# Mutating an antibody Fv against an AraC-type domain

The target is a bacterial AraC-type arabinose-binding/dimerisation domain-containing protein, or possibly one domain of it.

Target sequence: MLVELGKYKNLSEKDISEILMKEGFKRVYVWEDYPGSYYPEHSHEFYSAHIVLEGEIKIKTSEGEFVFRKGDRFDVEKGEIHSAKIGPKGCRYIVGEK

Starting design: VH: DVQLKQSGPGLVQPSQSLSITCTVSGFPLADYQIHWVRQSPGKGLEWLGVIFHDNRTTYNAAFISRLTISKDNSKSQVFFKMNSLQANDTGIYYCGRESWMRIIDYWGQGTSVTVSS VL: DIQMTQTTSSLSASLGDRVTISCRASQDIYSFLNWYQQKPDGTVKLLIYYDDRLASGVPSRFSGSGSGTDYSLTISNLEQEDIATYFCQQSYKLPLTFGGGTKLEIK

In silico complex, binder last:
Amino acid sequence: MLVELGKYKNLSEKDISEILMKEGFKRVYVWEDYPGSYYPEHSHEFYSAHIVLEGEIKIKTSEGEFVFRKGDRFDVEKGEIHSAKIGPKGCRYIVGEK
Amino acid sequence: DVQLKQSGPGLVQPSQSLSITCTVSGFPLADYQIHWVRQSPGKGLEWLGVIFHDNRTTYNAAFISRLTISKDNSKSQVFFKMNSLQANDTGIYYCGRESWMRIIDYWGQGTSVTVSS
Amino acid sequence: DIQMTQTTSSLSASLGDRVTISCRASQDIYSFLNWYQQKPDGTVKLLIYYDDRLASGVPSRFSGSGSGTDYSLTISNLEQEDIATYFCQQSYKLPLTFGGGTKLEIK
């Protein structure tokens, strides 16, 4: 799992979306998860990037547990097994898929 | 196999409460969100609320004053209670499991509810 | 709230036909659009999720397509078991919202 902490905290939502499009992500959108949301272990048939705009998300992989906040990025590889717990104030993040 | 089985009374008198128990099997209730949806002649399919894995709830604003969703993970049961039923609350009430990103992948068989006027 | 519209409330077709059911959202939902089949006995089954992905066990004669605000469900080679009401539903935001349904009849 690729991780970049704090790299995007001073960028606008539009700037972040443009960065992901230039990196070749075909689908770029804002996702909002509500407090108490939980995604049990799963994987995807695509590569995805996630950049946190607001709130907090905890990601659990075979490599450990990671907490991401505003300006943090984490990418999930195709087939990578992970679970996600949403923080107490929810989480809004930009998603790029390719 | 994933199953959601519903129980509860089919006939309710006006101003009384509706209680439905959704008993789940084939997955650990503690890890999943459970949604409630009803179907009525006047409004079609209408989302009522969700109970999250950690017992937090979010309700449709139209129902928040009279709806309570709770659960007991050790019994694999979700409890739906709606107070002050009126004739326009007549319909079919469903529980449903959220698989991923608010997708309801398995539905209970439905509980048909008639509120006599 | 995001409003979902299915303008066709009922549809008649013959066995073996190809039918398309349309659904429109009041705003962009970024392909977070699901299709459900409700049989006459009231049982509800997920057919399509995330616009075009088949749920487990769903025959390949069902397909979804669309983007932005406009989505469709296509059923090819209609069979007798396809007699049902079909609902679209957006999962992009709470509250979850559904189209009004399209009842499919075989003539």

All structures and binding effects here are model predictions, and experiments might show something different. Residues are numbered sequentially along each chain, not by an antibody scheme.

The starting Fv sits mainly on the strands and loops from target R27 to H44. The heavy chain covers target W31 onward, making hydrogen bonds to the backbone of E32, G36 and Y38. The light chain meets target R27, Y29, V30, W31, Y34 and E97.

## 1. Heavy R56D

Heavy R56, in CDR-H2, rests against target P35. In the R56D variant, the predicted interaction is greatly weakened. The model cannot place the antibody reliably, so the new contacts are unknown. Aspartate may be too short to cover the proline ring, and it also reverses the charge.

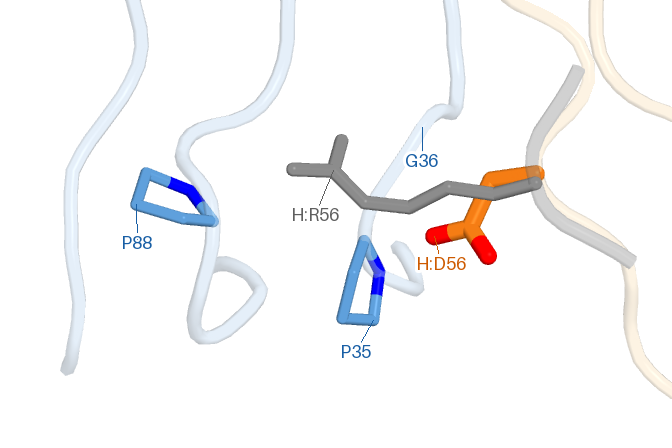
Heavy R56D near target P35, G36 and P88, with the old side chain gray, the new one orange and target residues blue. These views use one predicted model apiece and draw its polar contacts as dashes; the description keeps to bonds found in a majority of the models.

## 2. Heavy H53T

Heavy H53, in CDR-H2, lies against target G36 and Y38 and hydrogen-bonds to the G36 backbone. Against the running best, H53T is predicted to be roughly equivalent, and it is not kept. Threonine retains the backbone bond and the Y38 contact, which may be all this position needs. Elsewhere, light S31 loses its hydrogen bond to target R27.

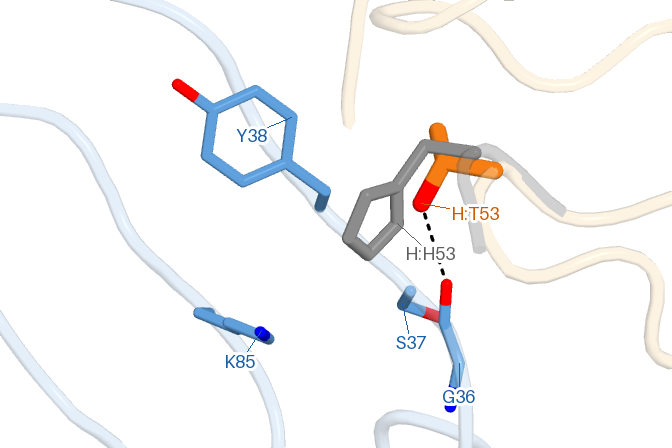
Heavy H53T with target G36, S37, Y38 and K85.

## 3. Heavy W100P

Heavy W100, in CDR-H3, contacts target Y39, H42 and H44 and hydrogen-bonds to H42. Incorporating W100P is expected to reduce affinity sharply. No dependable binding arrangement emerges. Proline removes a broad ring and constrains the backbone, and the starting design may be unable to absorb those changes.

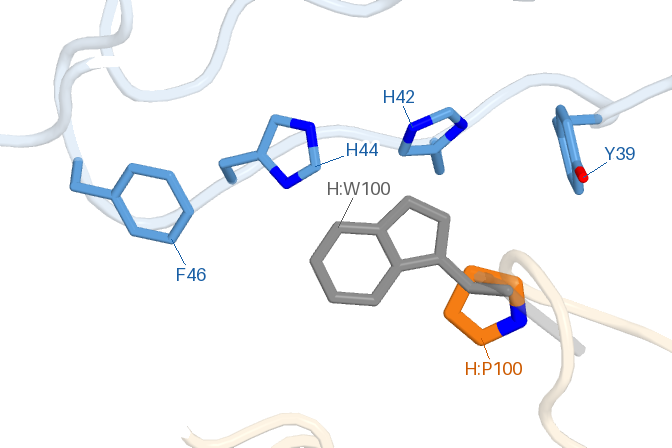
Heavy W100P with target Y39, H42, H44 and F46.

## 4. Light Y92E

Light Y92, in CDR-L3, leans on target W31 and hydrogen-bonds to the target V30 backbone. With Y92E in place, modelled binding falls. Glutamate only grazes W31 and lacks the backbone bond, suggesting that a carboxylate is a poor substitute for the aromatic side chain. Among other shifts, light R53 gains a salt bridge to target E97, while heavy R102 loses one to target D33.

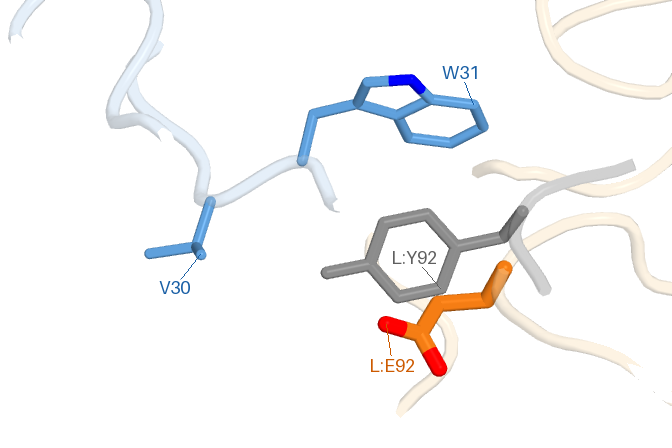
Light Y92E beside target V30 and W31.

## 5. Heavy R102Q

Heavy R102, in CDR-H3, lies against target W31, hydrogen-bonds to the target E32 backbone and forms a salt bridge with target D33. With R102Q present, the antibody's hold is predicted to loosen greatly. Its placement becomes uncertain. Glutamine is shorter and neutral, and probably cannot reproduce this combination of contacts.

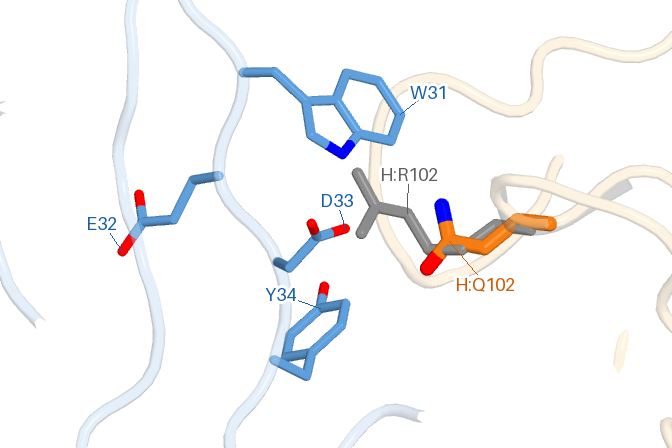
Heavy R102Q with target W31, E32, D33 and Y34.

## 6. Heavy Q33D

Heavy Q33, in CDR-H1, touches target S37 and Y38 and hydrogen-bonds to the Y38 backbone. In the Q33D variant, the computed interaction is much weaker. There is no trustworthy structure to inspect. Aspartate has less reach and no amide donor, so it may fail to pair with the strand.

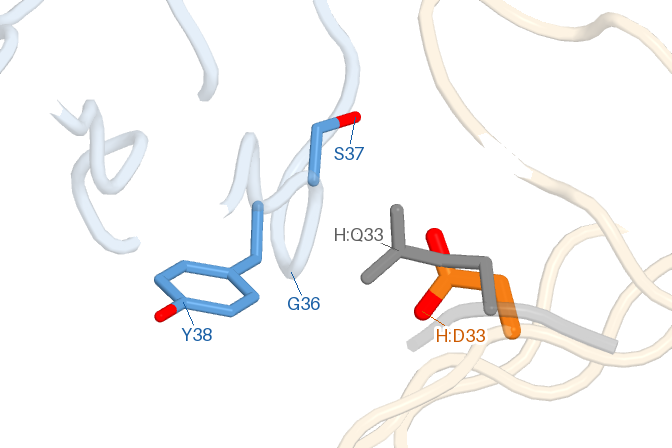
Heavy Q33D with target G36, S37 and Y38.

## 7. Light S91F

Light S91, in CDR-L3, just brushes target W31. Compared with the running best, S91F is predicted to bind more weakly. Phenylalanine does press against W31, and light Y50 gains packing with target R27, but heavy R102 loses its salt bridge to target D33. The large ring may disturb its neighbours.

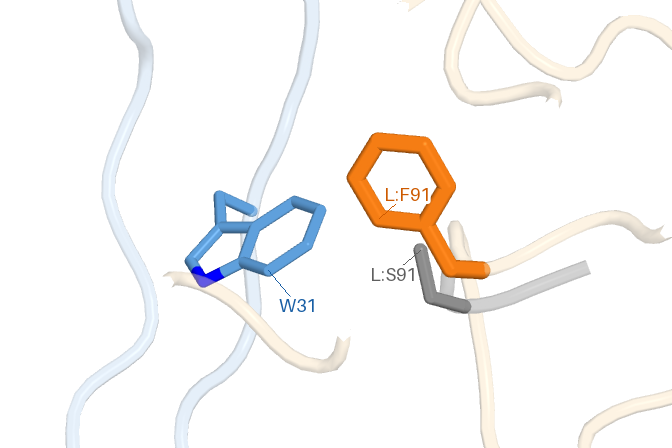
Light S91F beside target W31.

## 8. Light L94K

Light L94, in CDR-L3, sits against target Y34. Incorporating L94K is expected to cut affinity severely. The model finds no convincing fit. A flexible, charged lysine is probably a poorer cover for this aromatic ring than leucine.

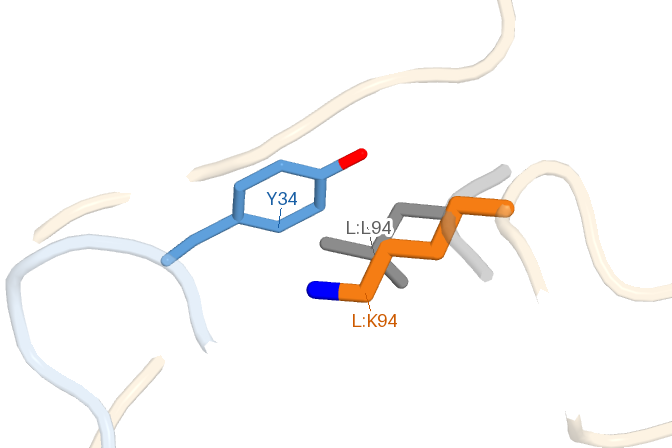
Light L94K beside target Y34.

## 9. Heavy M101P

Heavy M101, in CDR-H3, contacts target W31 and Y39. With M101P in place, predicted binding rises, and this variant becomes the running best. Proline only skims W31, while light Y50 gains packing with target R27. The contacts do not clearly explain the gain; proline may steady the loop in a useful shape.

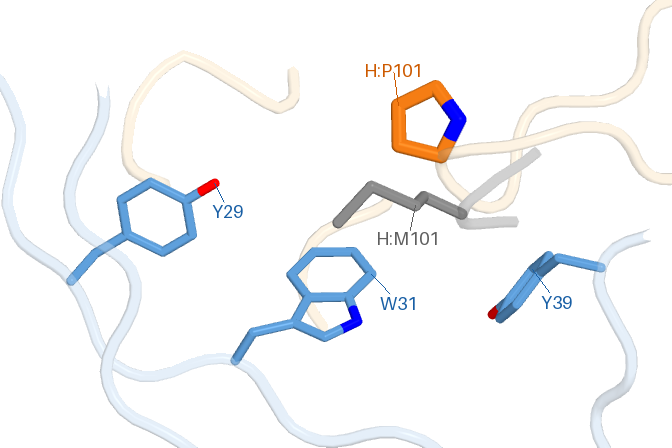
Heavy M101P with target Y29, W31 and Y39.

## 10. Heavy R56D

The CDR-H2 mutation R56D recurs on the M101P background, where heavy R56 still meets target P35. With it present, the modelled hold loosens. Aspartate makes only glancing contact with target P35 and G36. Both results at this position fit a need for arginine's length, though charge could also matter.

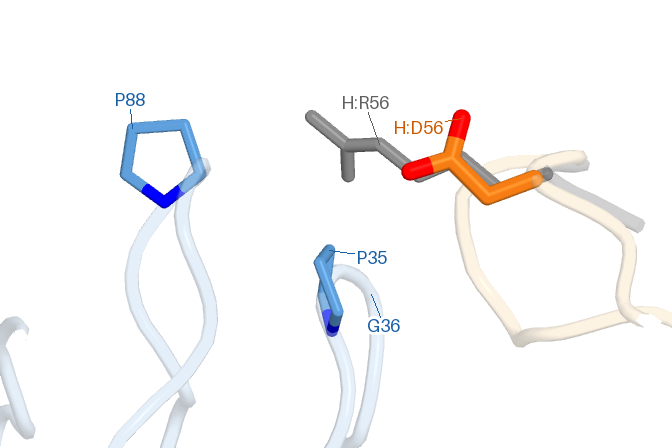
Heavy R56D with target P35, G36 and P88.

## 11. Heavy E98M

Heavy E98, in CDR-H3, has only faint contact with target Y39. In the E98M variant, the predicted interaction is greatly weakened. The complex no longer settles into a reliable arrangement. So small a contact does not explain this, and glutamate may instead support the loop through polar interactions.

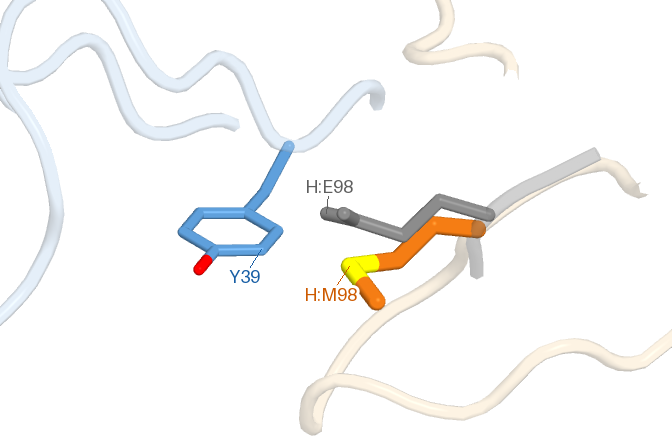
Heavy E98M near target Y39.

## 12. Heavy F52A

Heavy F52, in CDR-H2, covers target Y34, G36 and S37. Against the running best, F52A is predicted to be stronger, and it is carried forward with M101P. Alanine touches only target G36. Heavy Q33 and V50 now reach target Y34, and heavy R56 reaches target P88, although light L94 loses a backbone hydrogen bond to Y34. Removing the ring seems to let its neighbours sit closer to the target.

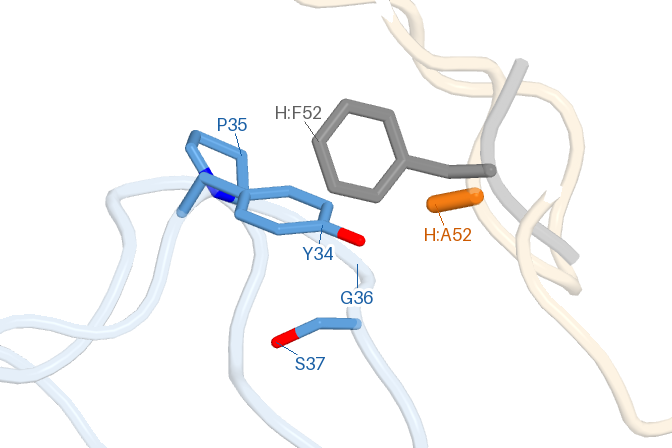
Heavy F52A with target Y34, P35, G36 and S37.

## 13. Heavy W100P

W100P is now made alongside F52A and M101P, where heavy W100 in CDR-H3 contacts target Y39 and H44. Incorporating it is expected to leave affinity about the same, and tryptophan stays. The new proline has no lasting target contact, and light Y50 loses its hydrogen bond to target E97, but heavy P101 picks up target Y39. Given the contrast with variant 3, the remodelled interface appears less dependent on tryptophan.

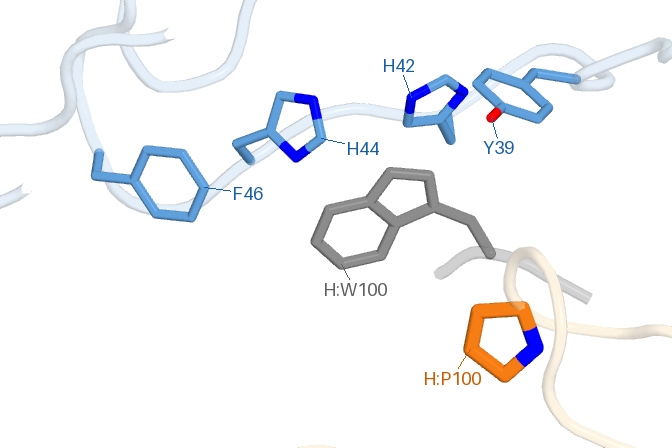
Heavy W100P near target Y39, H42, H44 and F46.

## 14. Heavy S99K

Heavy S99, in CDR-H3, makes no consistent contact with the target. With S99K in place, computed binding rises, and the mutation joins the running best. Lysine makes no lasting contact either, so the effect is probably indirect. Heavy W100 shifts from target H44 to P40 and H42, and heavy P101 settles against target W31. Meanwhile, heavy D31 leaves target Y38 and light Y50 loses its bond to target E97.

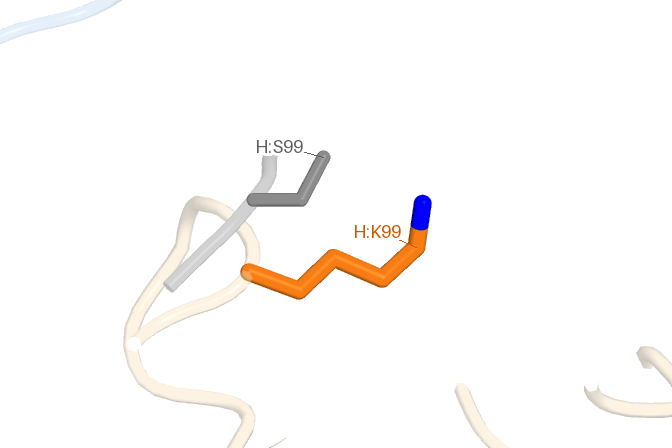
Heavy S99K, with no target residue close enough to draw.

## 15. Light S91A

Light S91, in CDR-L3, still only brushes target W31. With S91A present, the hold is predicted to loosen greatly. Alanine brushes W31 too, but heavy T58 and R102 lose target Y34, heavy E98 gains packing against it, and heavy W100 loses target Y39. Both alanine and phenylalanine remove the hydroxyl, which may help organise the surrounding loops.

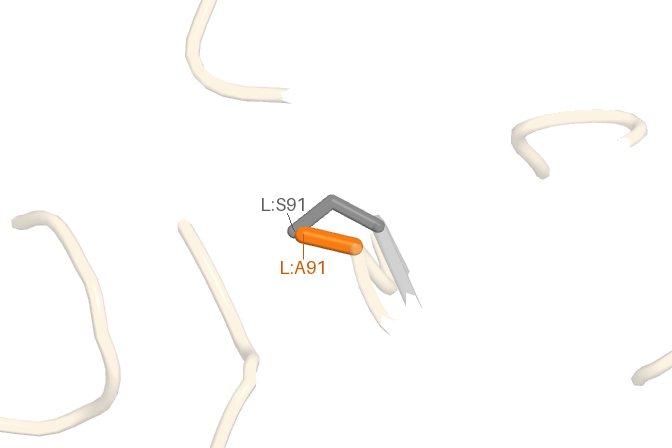
Light S91A, with no target residue near enough to show.

## 16. Light L94F

Light L94, in CDR-L3, still rests on target Y34. In the L94F variant, the modelled interaction is much weaker. Phenylalanine keeps that contact, but heavy R102 loses Y34 while regaining its salt bridge to target D33. Taken with L94K, this suggests that the site needs leucine's size and shape as well as its nonpolar character.

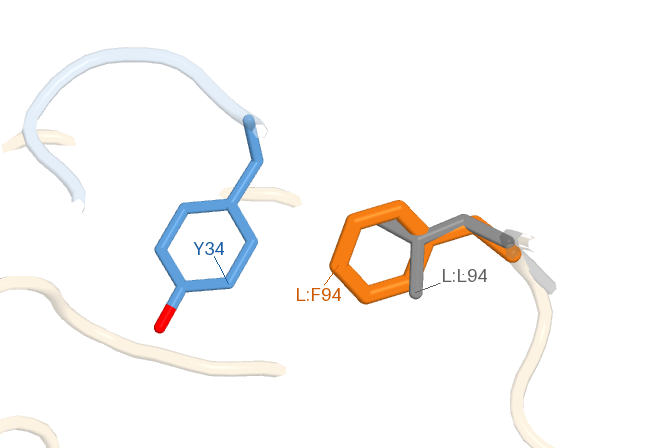
Light L94F beside target Y34.

## The final design

The overall best is variant 14, which carries heavy F52A, S99K and M101P. It is predicted to bind far better than the starting design, and its interface is modelled with confidence.

Final design: VH: DVQLKQSGPGLVQPSQSLSITCTVSGFPLADYQIHWVRQSPGKGLEWLGVIAHDNRTTYNAAFISRLTISKDNSKSQVFFKMNSLQANDTGIYYCGREKWPRIIDYWGQGTSVTVSS VL: DIQMTQTTSSLSASLGDRVTISCRASQDIYSFLNWYQQKPDGTVKLLIYYDDRLASGVPSRFSGSGSGTDYSLTISNLEQEDIATYFCQQSYKLPLTFGGGTKLEIK

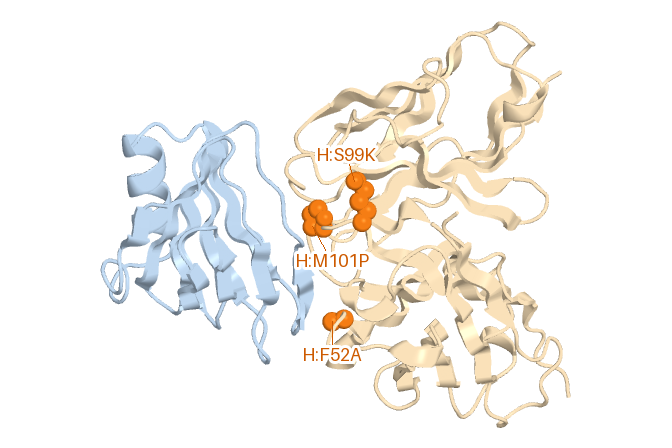
The final complex, with the target pale blue, the antibody pale orange and the side chains that differ from the start as orange spheres.

## What this target wants

The predictions favor a binder that surrounds target W31 and Y34. W31 takes the aromatic rings of light F32 and Y92, along with heavy P101 and R102. Y34 takes light L94 and heavy Q33, V50, T58 and R102, plus a hydrogen bond with heavy E98.

They also favor polar side chains that reach the target backbone: light Y92 to V30, heavy R102 to E32, heavy Q33 to Y38, and histidine or threonine at heavy 53 to G36. The salt bridge to target D33 appears dispensable, since the final design lacks it.

The preferred heavy chain has a small residue at 52, a long arginine at 56, lysine at 99 and proline at 101. Heavy W100 covers target Y39, P40 and H42, though its importance depends on the background.

The predictions argue against acidic replacements at heavy 33, heavy 56 and light 92, glutamine at heavy 102, and lysine or phenylalanine at light 94. They also favor keeping heavy E98 and light S91: a residue with little direct contact can still be costly to replace.